The target is 3'-phosphoadenosine 5'-phosphosulfate (PAPS) 3'-phosphatase from Pseudomonadaceae.

Target sequence: MVSMPTNGRFYVGGAGLGAWRCDEGGTPVAIQVRDVPGPGEAFTVVASRRHSSPEQERLLAGLSASLGELQLANIGSSLKFCLLAEGAADCYPRLAPTSQWDTAAAQGVLEGAGGEVLDLRGDAFCYPARESLLNEFFLALPAKAAWRSRLLELARG

Starting minibinder: EEFEVDGLTVSGVPRDGEAIYYFSVPLPETKKVLDIVIEAPDEDEARTRLRPVISNLERLIRALAR

A model of the two together, with the target as the first chain:
Amino acid sequence: MVSMPTNGRFYVGGAGLGAWRCDEGGTPVAIQVRDVPGPGEAFTVVASRRHSSPEQERLLAGLSASLGELQLANIGSSLKFCLLAEGAADCYPRLAPTSQWDTAAAQGVLEGAGGEVLDLRGDAFCYPARESLLNEFFLALPAKAAWRSRLLELARG
Amino acid sequence: EEFEVDGLTVSGVPRDGEAIYYFSVPLPETKKVLDIVIEAPDEDEARTRLRPVISNLERLIRALAR
Repeated sequence: MVSMPTNGRFYVGGAGLGAWRCDEGGTPVAIQVRDVPGPGEAFTVVASRRHSSPEQERLLAGLSASLGELQLANIGSSLKFCLLAEGAADCYPRLAPTSQWDTAAAQGVLEGAGGEVLDLRGDAFCYPARESLLNEFFLALPAKAAWRSRLLELARG
Repeated sequence: EEFEVDGLTVSGVPRDGEAIYYFSVPLPETKKVLDIVIEAPDEDEARTRLRPVISNLERLIRALAR
């Protein structure tokens, strides 16, 4: 018997193009961020326990005070934007250093699904010139989220 | 790294530590970029799977872009 290789899922998308997910052996399905959790669903934040910071913990506490009990999702590095893109999580604040190469490709999938990645000023997150690979902090969220301004206020502190 | 799939230029930053591979495909006539994230056991498998992904979704995206 020949073992089938693991084919994993794929995501595809881009700003102005839409976004799709396809599970192994399936048909591509259009995906979209969720603006709010559905009835009975907790507000879900993608967060890394290993890369927490005082700023991150303060943000999470303020967000919980504003929106109620949060569920935290701790997911592998680059799939975080894809989780938002498919509506399985609500936001991804990163108030800690990250690799810009890991986020660049997945950002297009999130944007195609109706999300955005912002710096803490609320401007579109941009990667710096090649000589500087350290990213500033970012926030990933649905572009039309009603709680967008509150998140930015909390992130700035 | 750049290469061609179905007449489109593709650039990728393969990452095998997490079995996840990233590709960017500029779409010349639209000036838009299609990003693709593939879970695969290695780079060779990721590239093999990339071709049908581009072929199937390029037709959909071109129709929607009209």

All structures and outcomes here are computed predictions, not laboratory measurements.

## Variant 1: K32N + E39W

Both substitutions are on binder strand 4. K32 hydrogen-bonds to the backbone of target G16 and rests against target L17, while E39 pairs backbones with target R9 and touches target R9 and L79.

The predicted effect of K32N + E39W on binding is detrimental, so the starting design remains the reference. N32 still touches target L17 but loses the hydrogen bond. W39 keeps the backbone pairing and lies against target P5, Y11 and L79. Asparagine may be too short or tryptophan too bulky, and this variant cannot separate the two.

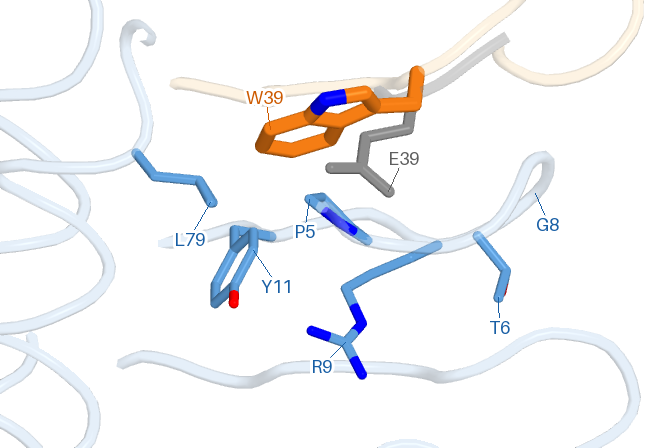
E39W near target P5, R9, Y11 and L79, with the old side chain in gray, the new one in orange and target residues in blue. Dashes in these pictures mark polar contacts in a single prediction; the discussion ignores those that don't recur across predictions.

## Variant 2: Y22L

Y22, on binder strand 3, hydrogen-bonds to target S78 and sits against target A105.

Against the target, the Y22L variant is predicted to perform on par with the reference, and it is not carried forward. Leucine keeps the contact with target A105 but has no hydroxyl to bond with, and binder L57 picks up target F10. The tyrosine's hydrogen bond looks dispensable.

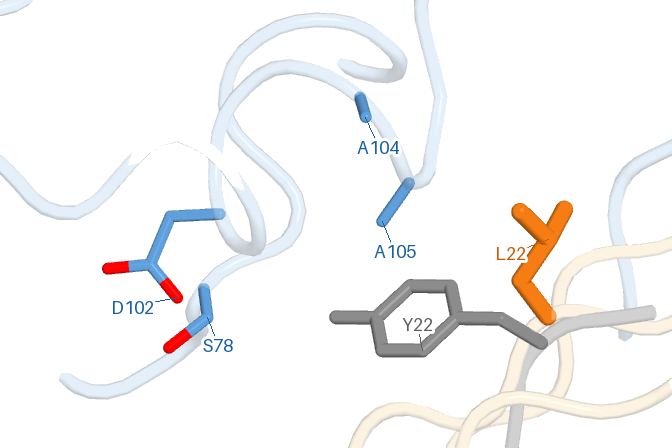
Y22L with target S78, D102, A104 and A105.

## Variant 3: F23L

F23 is also on binder strand 3 but makes no consistent contact with the target.

Bottom line on F23L: improved predicted binding, making this the new reference. L23 does not engage the target either, but the binder shifts position. Binder E18 gains a backbone hydrogen bond to target S78, binder K32 meets target G16, and binder V37 meets target L79. In exchange, binder D35 and E39 lose their hydrogen bonds to the backbones of target G108 and R9, respectively, and binder L57 leaves target V12. The benefit is presumably indirect, perhaps from a change in the binder's own packing.

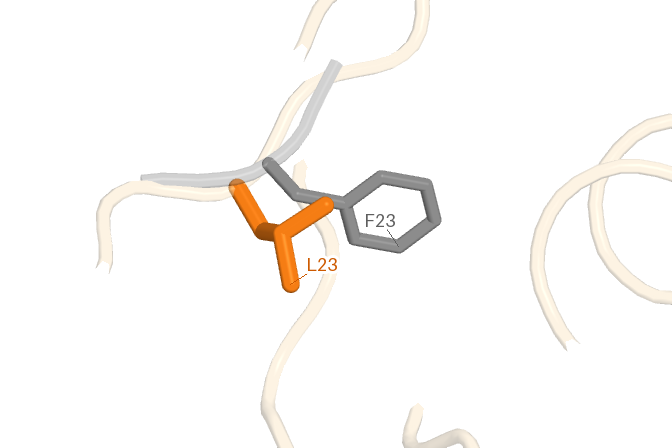
F23L, with no target residue near enough to be drawn.

## Variant 4: I38R

I38, on binder strand 4, lies against the aromatic target residue F10.

Given I38R, predicted binding drops sharply, and isoleucine stays. The binder can no longer be placed on the target with confidence, so there are no reliable new contacts to describe. A likely explanation is that a long, charged arginine suits this hydrophobic spot poorly, whereas the branched isoleucine both covers it and favors strand geometry.

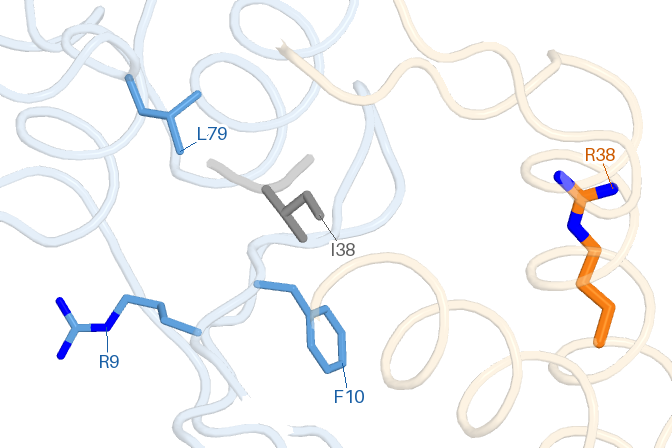
I38R overlaid on the reference pose, with target R9, F10 and L79.

## Variant 5: E18G

E18 sits in a binder loop and uses its backbone to hydrogen-bond to target S78.

The computed effect of E18G on binding is neutral, and the reference is unchanged. G18 only grazes target S78, while binder D16 gains a salt bridge with target R50. The glutamate side chain probably contributes little, though the new salt bridge could be masking a small loss.

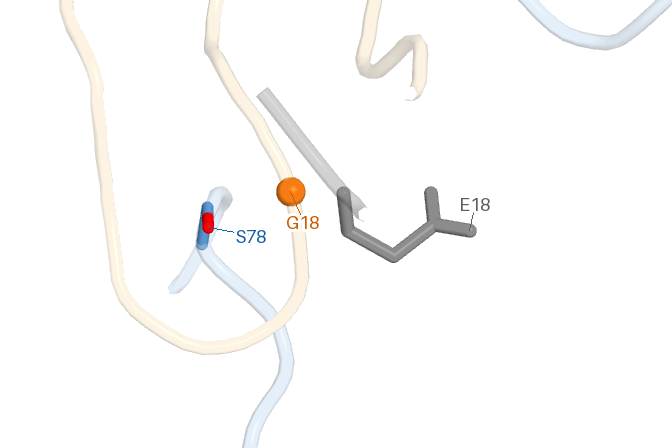
E18G beside target S78.

## Variant 6: L64P

L64, near the end of the binder's helix, nestles against target V12, W20 and P28.

The L64P variant is predicted to perform worse against the target than the reference, so leucine is retained. P64 has no lasting target contact. Binder E18 and E39 lose their hydrogen bonds to target S78 and S77, respectively, and binder K32 stops packing against target G16, although binder D35 regains its bond to the target G108 backbone. Proline probably hurts by uncovering a hydrophobic patch and, lacking a backbone NH, by disturbing the helix.

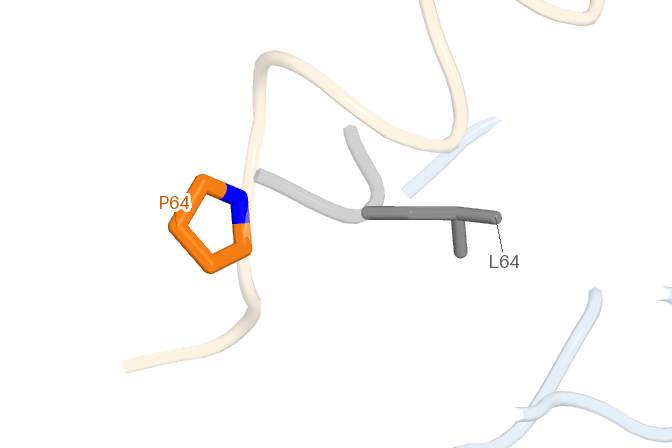
L64P, with the reference binder overlaid on the new pose and no target residue close enough to draw.

## Variant 7: E18Q + L60Q

Binder loop residue E18 has its backbone bond to target S78, and L60, on the binder's helix, contacts target M4 and F10.

The verdict on E18Q + L60Q is poorer predicted binding, and neither is kept. The pose moves, leaving Q18 just brushing target N7 and Q60 without a regular partner. Binder E39, V53 and R59 lose packing against target S77, T6 and V2, respectively, while binder R49 gains target G8. A polar amide may fit poorly beside methionine and phenylalanine, but neither substitution is tested alone.

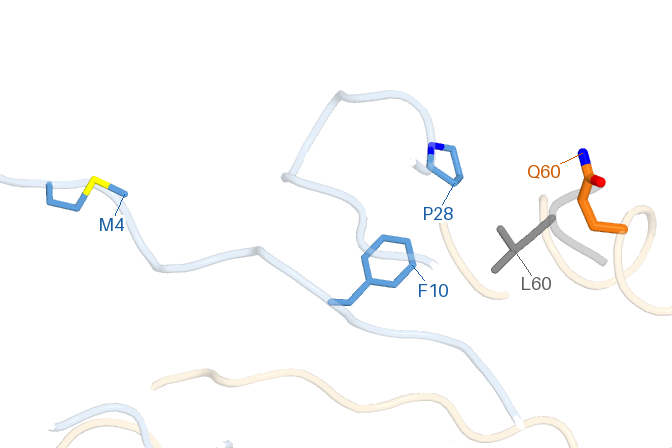
L60Q with target M4, F10 and P28.

## Variant 8: E18L

This time binder E18, whose backbone bonds to target S78, becomes a hydrophobic leucine.

With E18L, modelled binding stays level, and the reference stands. L18 makes the same backbone hydrogen bond. Together with the glycine result, this suggests that the side chain matters little here, as is reasonable for a contact made through the main chain.

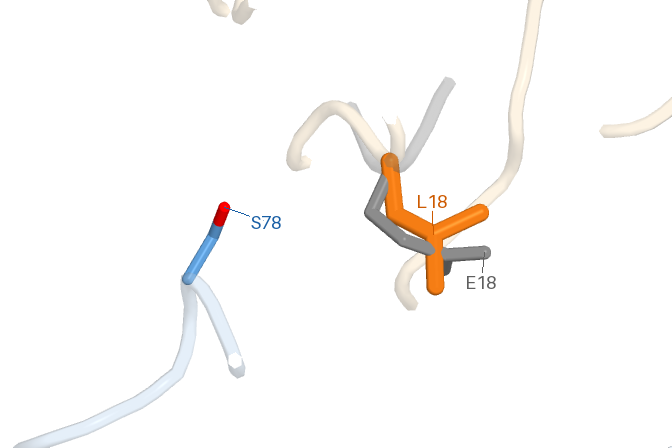
E18L next to target S78.

## Variant 9: D35N

D35, on binder strand 4, pairs backbones with target G13 and touches target A105.

The effect of D35N on binding is predicted to be neutral, so it is not adopted. N35 preserves these contacts and adds a hydrogen bond to the target G13 backbone, and binder Y22 reaches target T103. The negative charge seems unnecessary. The added bond may bring little because it replaces bonds to water.

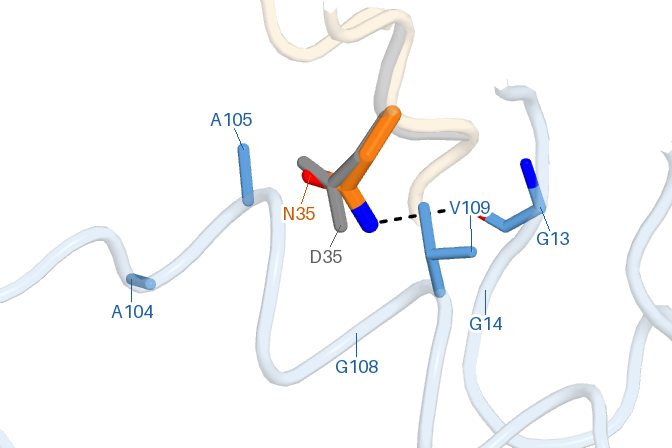
D35N among target G13, G14, A104, A105, G108 and V109.

## Variant 10: I36V + R49Q

I36, on binder strand 4, rests on target V12. R49, on the binder's helix, only skims target N7.

In the prediction, the I36V + R49Q variant performs on par with the reference, which stays in place. V36 still covers target V12, and Q49 makes glancing contact with target T6 through R9. Binder R15 gains a hydrogen bond to the target W101 backbone and binder Y22 meets target T103, while binder E39 and R59 let go of target S77 and V2, respectively. Valine probably preserves the branched hydrophobic character at position 36, and position 49 has little contact to lose.

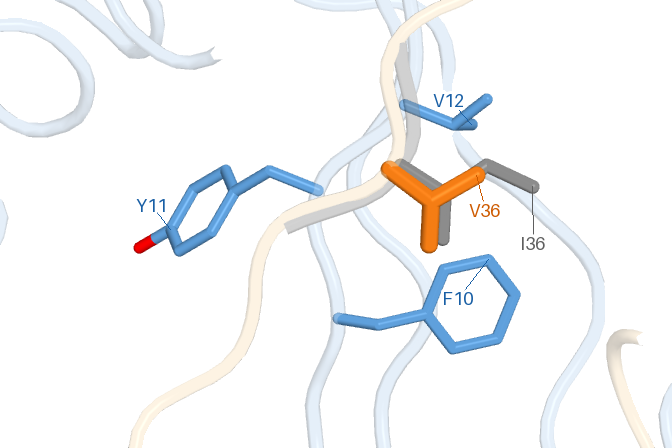
I36V with target F10, Y11 and V12.

## Variant 11: V37I + E39D

On binder strand 4, V37 pairs backbones with target Y11 and touches target L79 and A105. Binder E39 lies against target S77 and L79, hydrogen-bonding to target S77 and the target S78 backbone.

Bottom line on V37I + E39D: predicted binding is unaffected, and the pair is left behind. I37 keeps the pairing and target L79, trading target A105 for A106. The shorter D39 retains only target L79. Meanwhile, binder R15 gains contacts with target Q100 and W101, and binder Y22 with target T103. Either the glutamate's hydrogen bonds are worth little, or the other changes offset their loss.

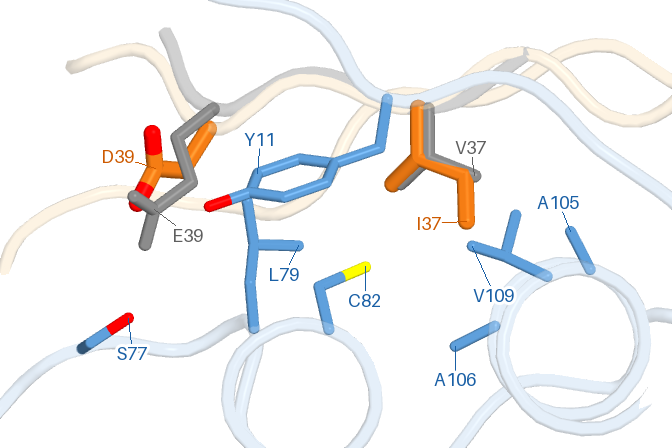
V37I + E39D with target Y11, S77, L79, A105 and A106.

## Variant 12: L60Y

Binder helix residue L60, which leans on target M4 and F10, is now changed on its own.

Given L60Y, computed binding drops, so leucine remains. Y60 contacts target P28 instead of its former partners. Binder E18 loses its bond to target S78, and binder E39 and V53 lose packing against target S77 and T6, respectively. The site seems to prefer a medium-sized aliphatic side chain, which would also fit the result for the pair containing L60Q.

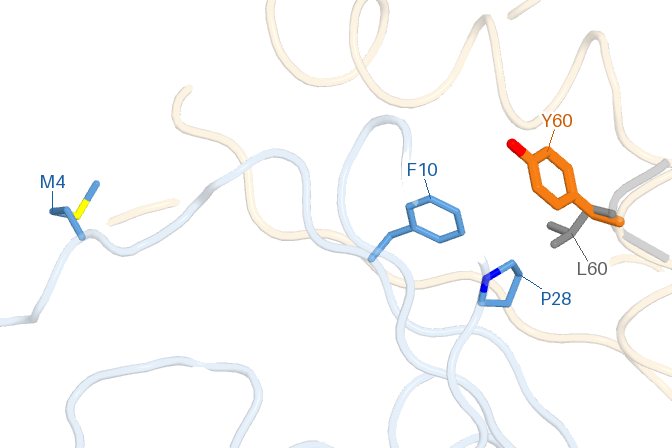
L60Y alongside target M4, F10 and P28.

## Variant 13: L34Y + D35W

These are neighbors on binder strand 4. L34 contacts target V12, G13 and L17, while D35 pairs backbones with target G13 and touches target A105.

The predicted effect of L34Y + D35W on binding is favorable, and both join F23L in the new reference. Each position keeps its partners, with Y34 extending to target W20 and W35 to target A104 and G108. Binder V37 gains packing against target Y11 but leaves target A105, and binder V13 and R59 lose target W101 and V2, respectively. The larger rings plausibly bury more nonpolar surface without upsetting the strand pairing, though neither can be credited separately.

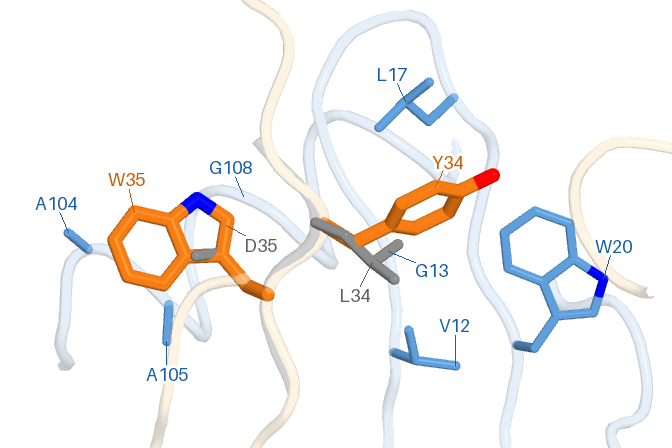
L34Y + D35W with target V12, G13, L17, W20, A104, A105 and G108.

## Variant 14: K32R + I36V

On binder strand 4, K32 lies along target G16 and L17 and hydrogen-bonds to that glycine's backbone. Binder I36 touches target V12.

Against the target, the K32R + I36V variant is expected to perform about as well as the reference, and is not carried forward. Both new residues reproduce the old contacts, and binder V37 recovers target A105. These conservative substitutions apparently preserve the relevant chemistry, a long hydrogen-bond donor and a branched hydrophobic side chain.

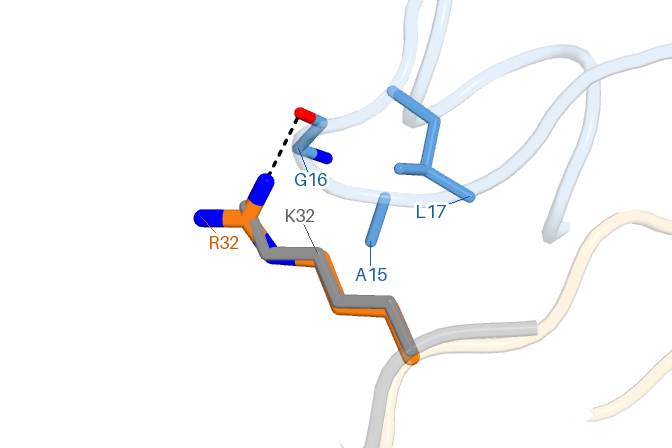
K32R near target A15, G16 and L17.

## Variant 15: R59E

R59, on the binder's helix, makes only marginal contact with target V2 and S3.

The upshot of R59E is essentially unchanged predicted binding, and the reference keeps arginine. E59 has no persistent contact with the target. Tolerance of a charge reversal suggests that this position lies at the edge of the interface, with no important charged partner.

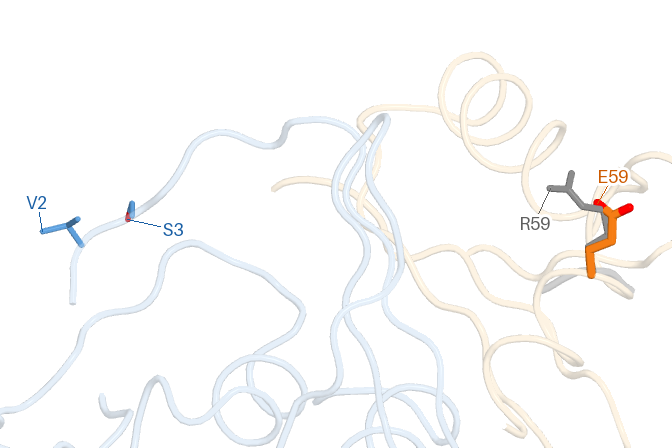
R59E with target V2 and S3.

## Variant 16: K32R

Here the only substitution is at binder K32, which touches target G16 and L17 and bonds to the target G16 backbone.

With K32R alone, predicted binding holds level, and lysine stays. R32 makes the same contacts. Both side chains presumably have the length to lie along the target leucine while donating a hydrogen bond to the neighboring backbone.

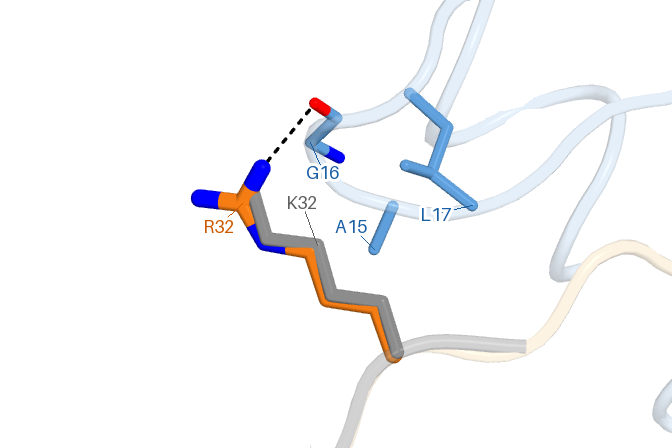
K32R beside target A15, G16 and L17.

## Variant 17: Y22Q

In the current reference, Y22 on binder strand 3 rests against target T103 and A105.

The modelled effect of Y22Q on binding is neutral, leaving the reference as it is. Q22 gives up target T103 but stays against target A105 and hydrogen-bonds to its backbone. Binder V37 also regains target A105. As with Y22L, the aromatic ring appears optional.

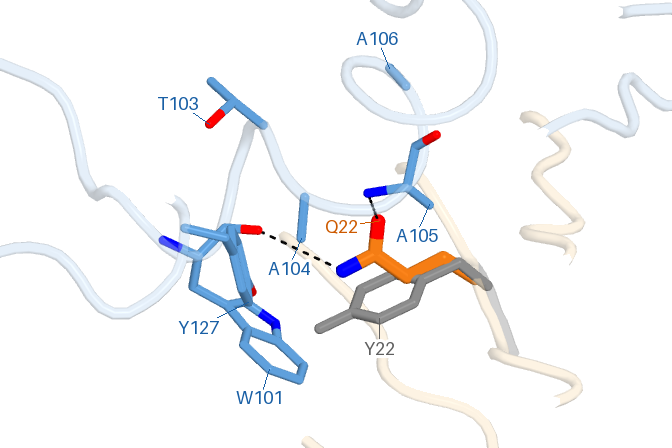
Y22Q among target W101, T103, A105 and Y127.

## The final design and what the target favors

The best design is variant 13, which carries F23L + L34Y + D35W. It is predicted to bind far better than the starting design, and its interface is modelled with confidence.

Final sequence: EEFEVDGLTVSGVPRDGEAIYYLSVPLPETKKVYWIVIEAPDEDEARTRLRPVISNLERLIRALAR

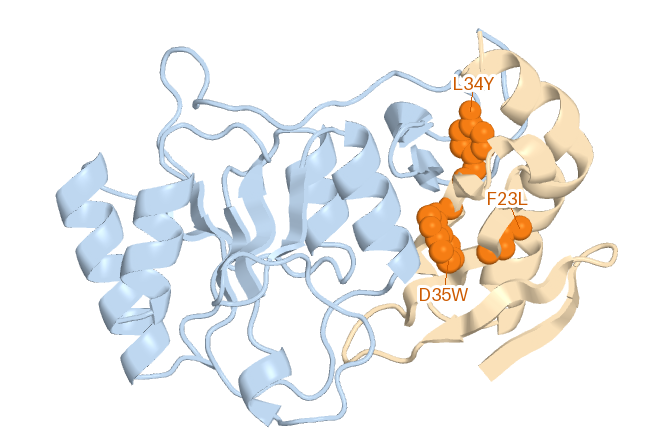
The final complex, with the target in pale blue, the binder in pale orange and the side chains that differ from the start as orange spheres.

The predictions favor an interface built on binder strand 4, with positions 35 and 37 pairing backbones with target G13 and Y11, surrounded by largely nonpolar side chains. Aromatics at binder positions 34 and 35 are favored as a pair, reaching target W20 and the target helix at A104, A105 and G108. Branched hydrophobic residues suit binder positions 36 to 38, over target V12, L79 and F10. Binder position 32 accepts either lysine or arginine as a long donor to the target G16 backbone.

On the binder's helix, the predictions favor leucine at 60, against target M4 and F10, and at 64, against target V12, W20 and P28. They also prefer leucine to phenylalanine at binder position 23, despite its lack of direct contact. Binder positions 18, 22, 49 and 59 tolerate changes without a clear gain.

What the predictions disfavor most is arginine at binder position 38, followed by tyrosine at 60, proline at 64, and the combinations K32N + E39W and E18Q + L60Q. Overall, they favor keeping the strand pairing intact and covering the hydrophobic surface around target F10, V12 and W20 with side chains that fit its shape.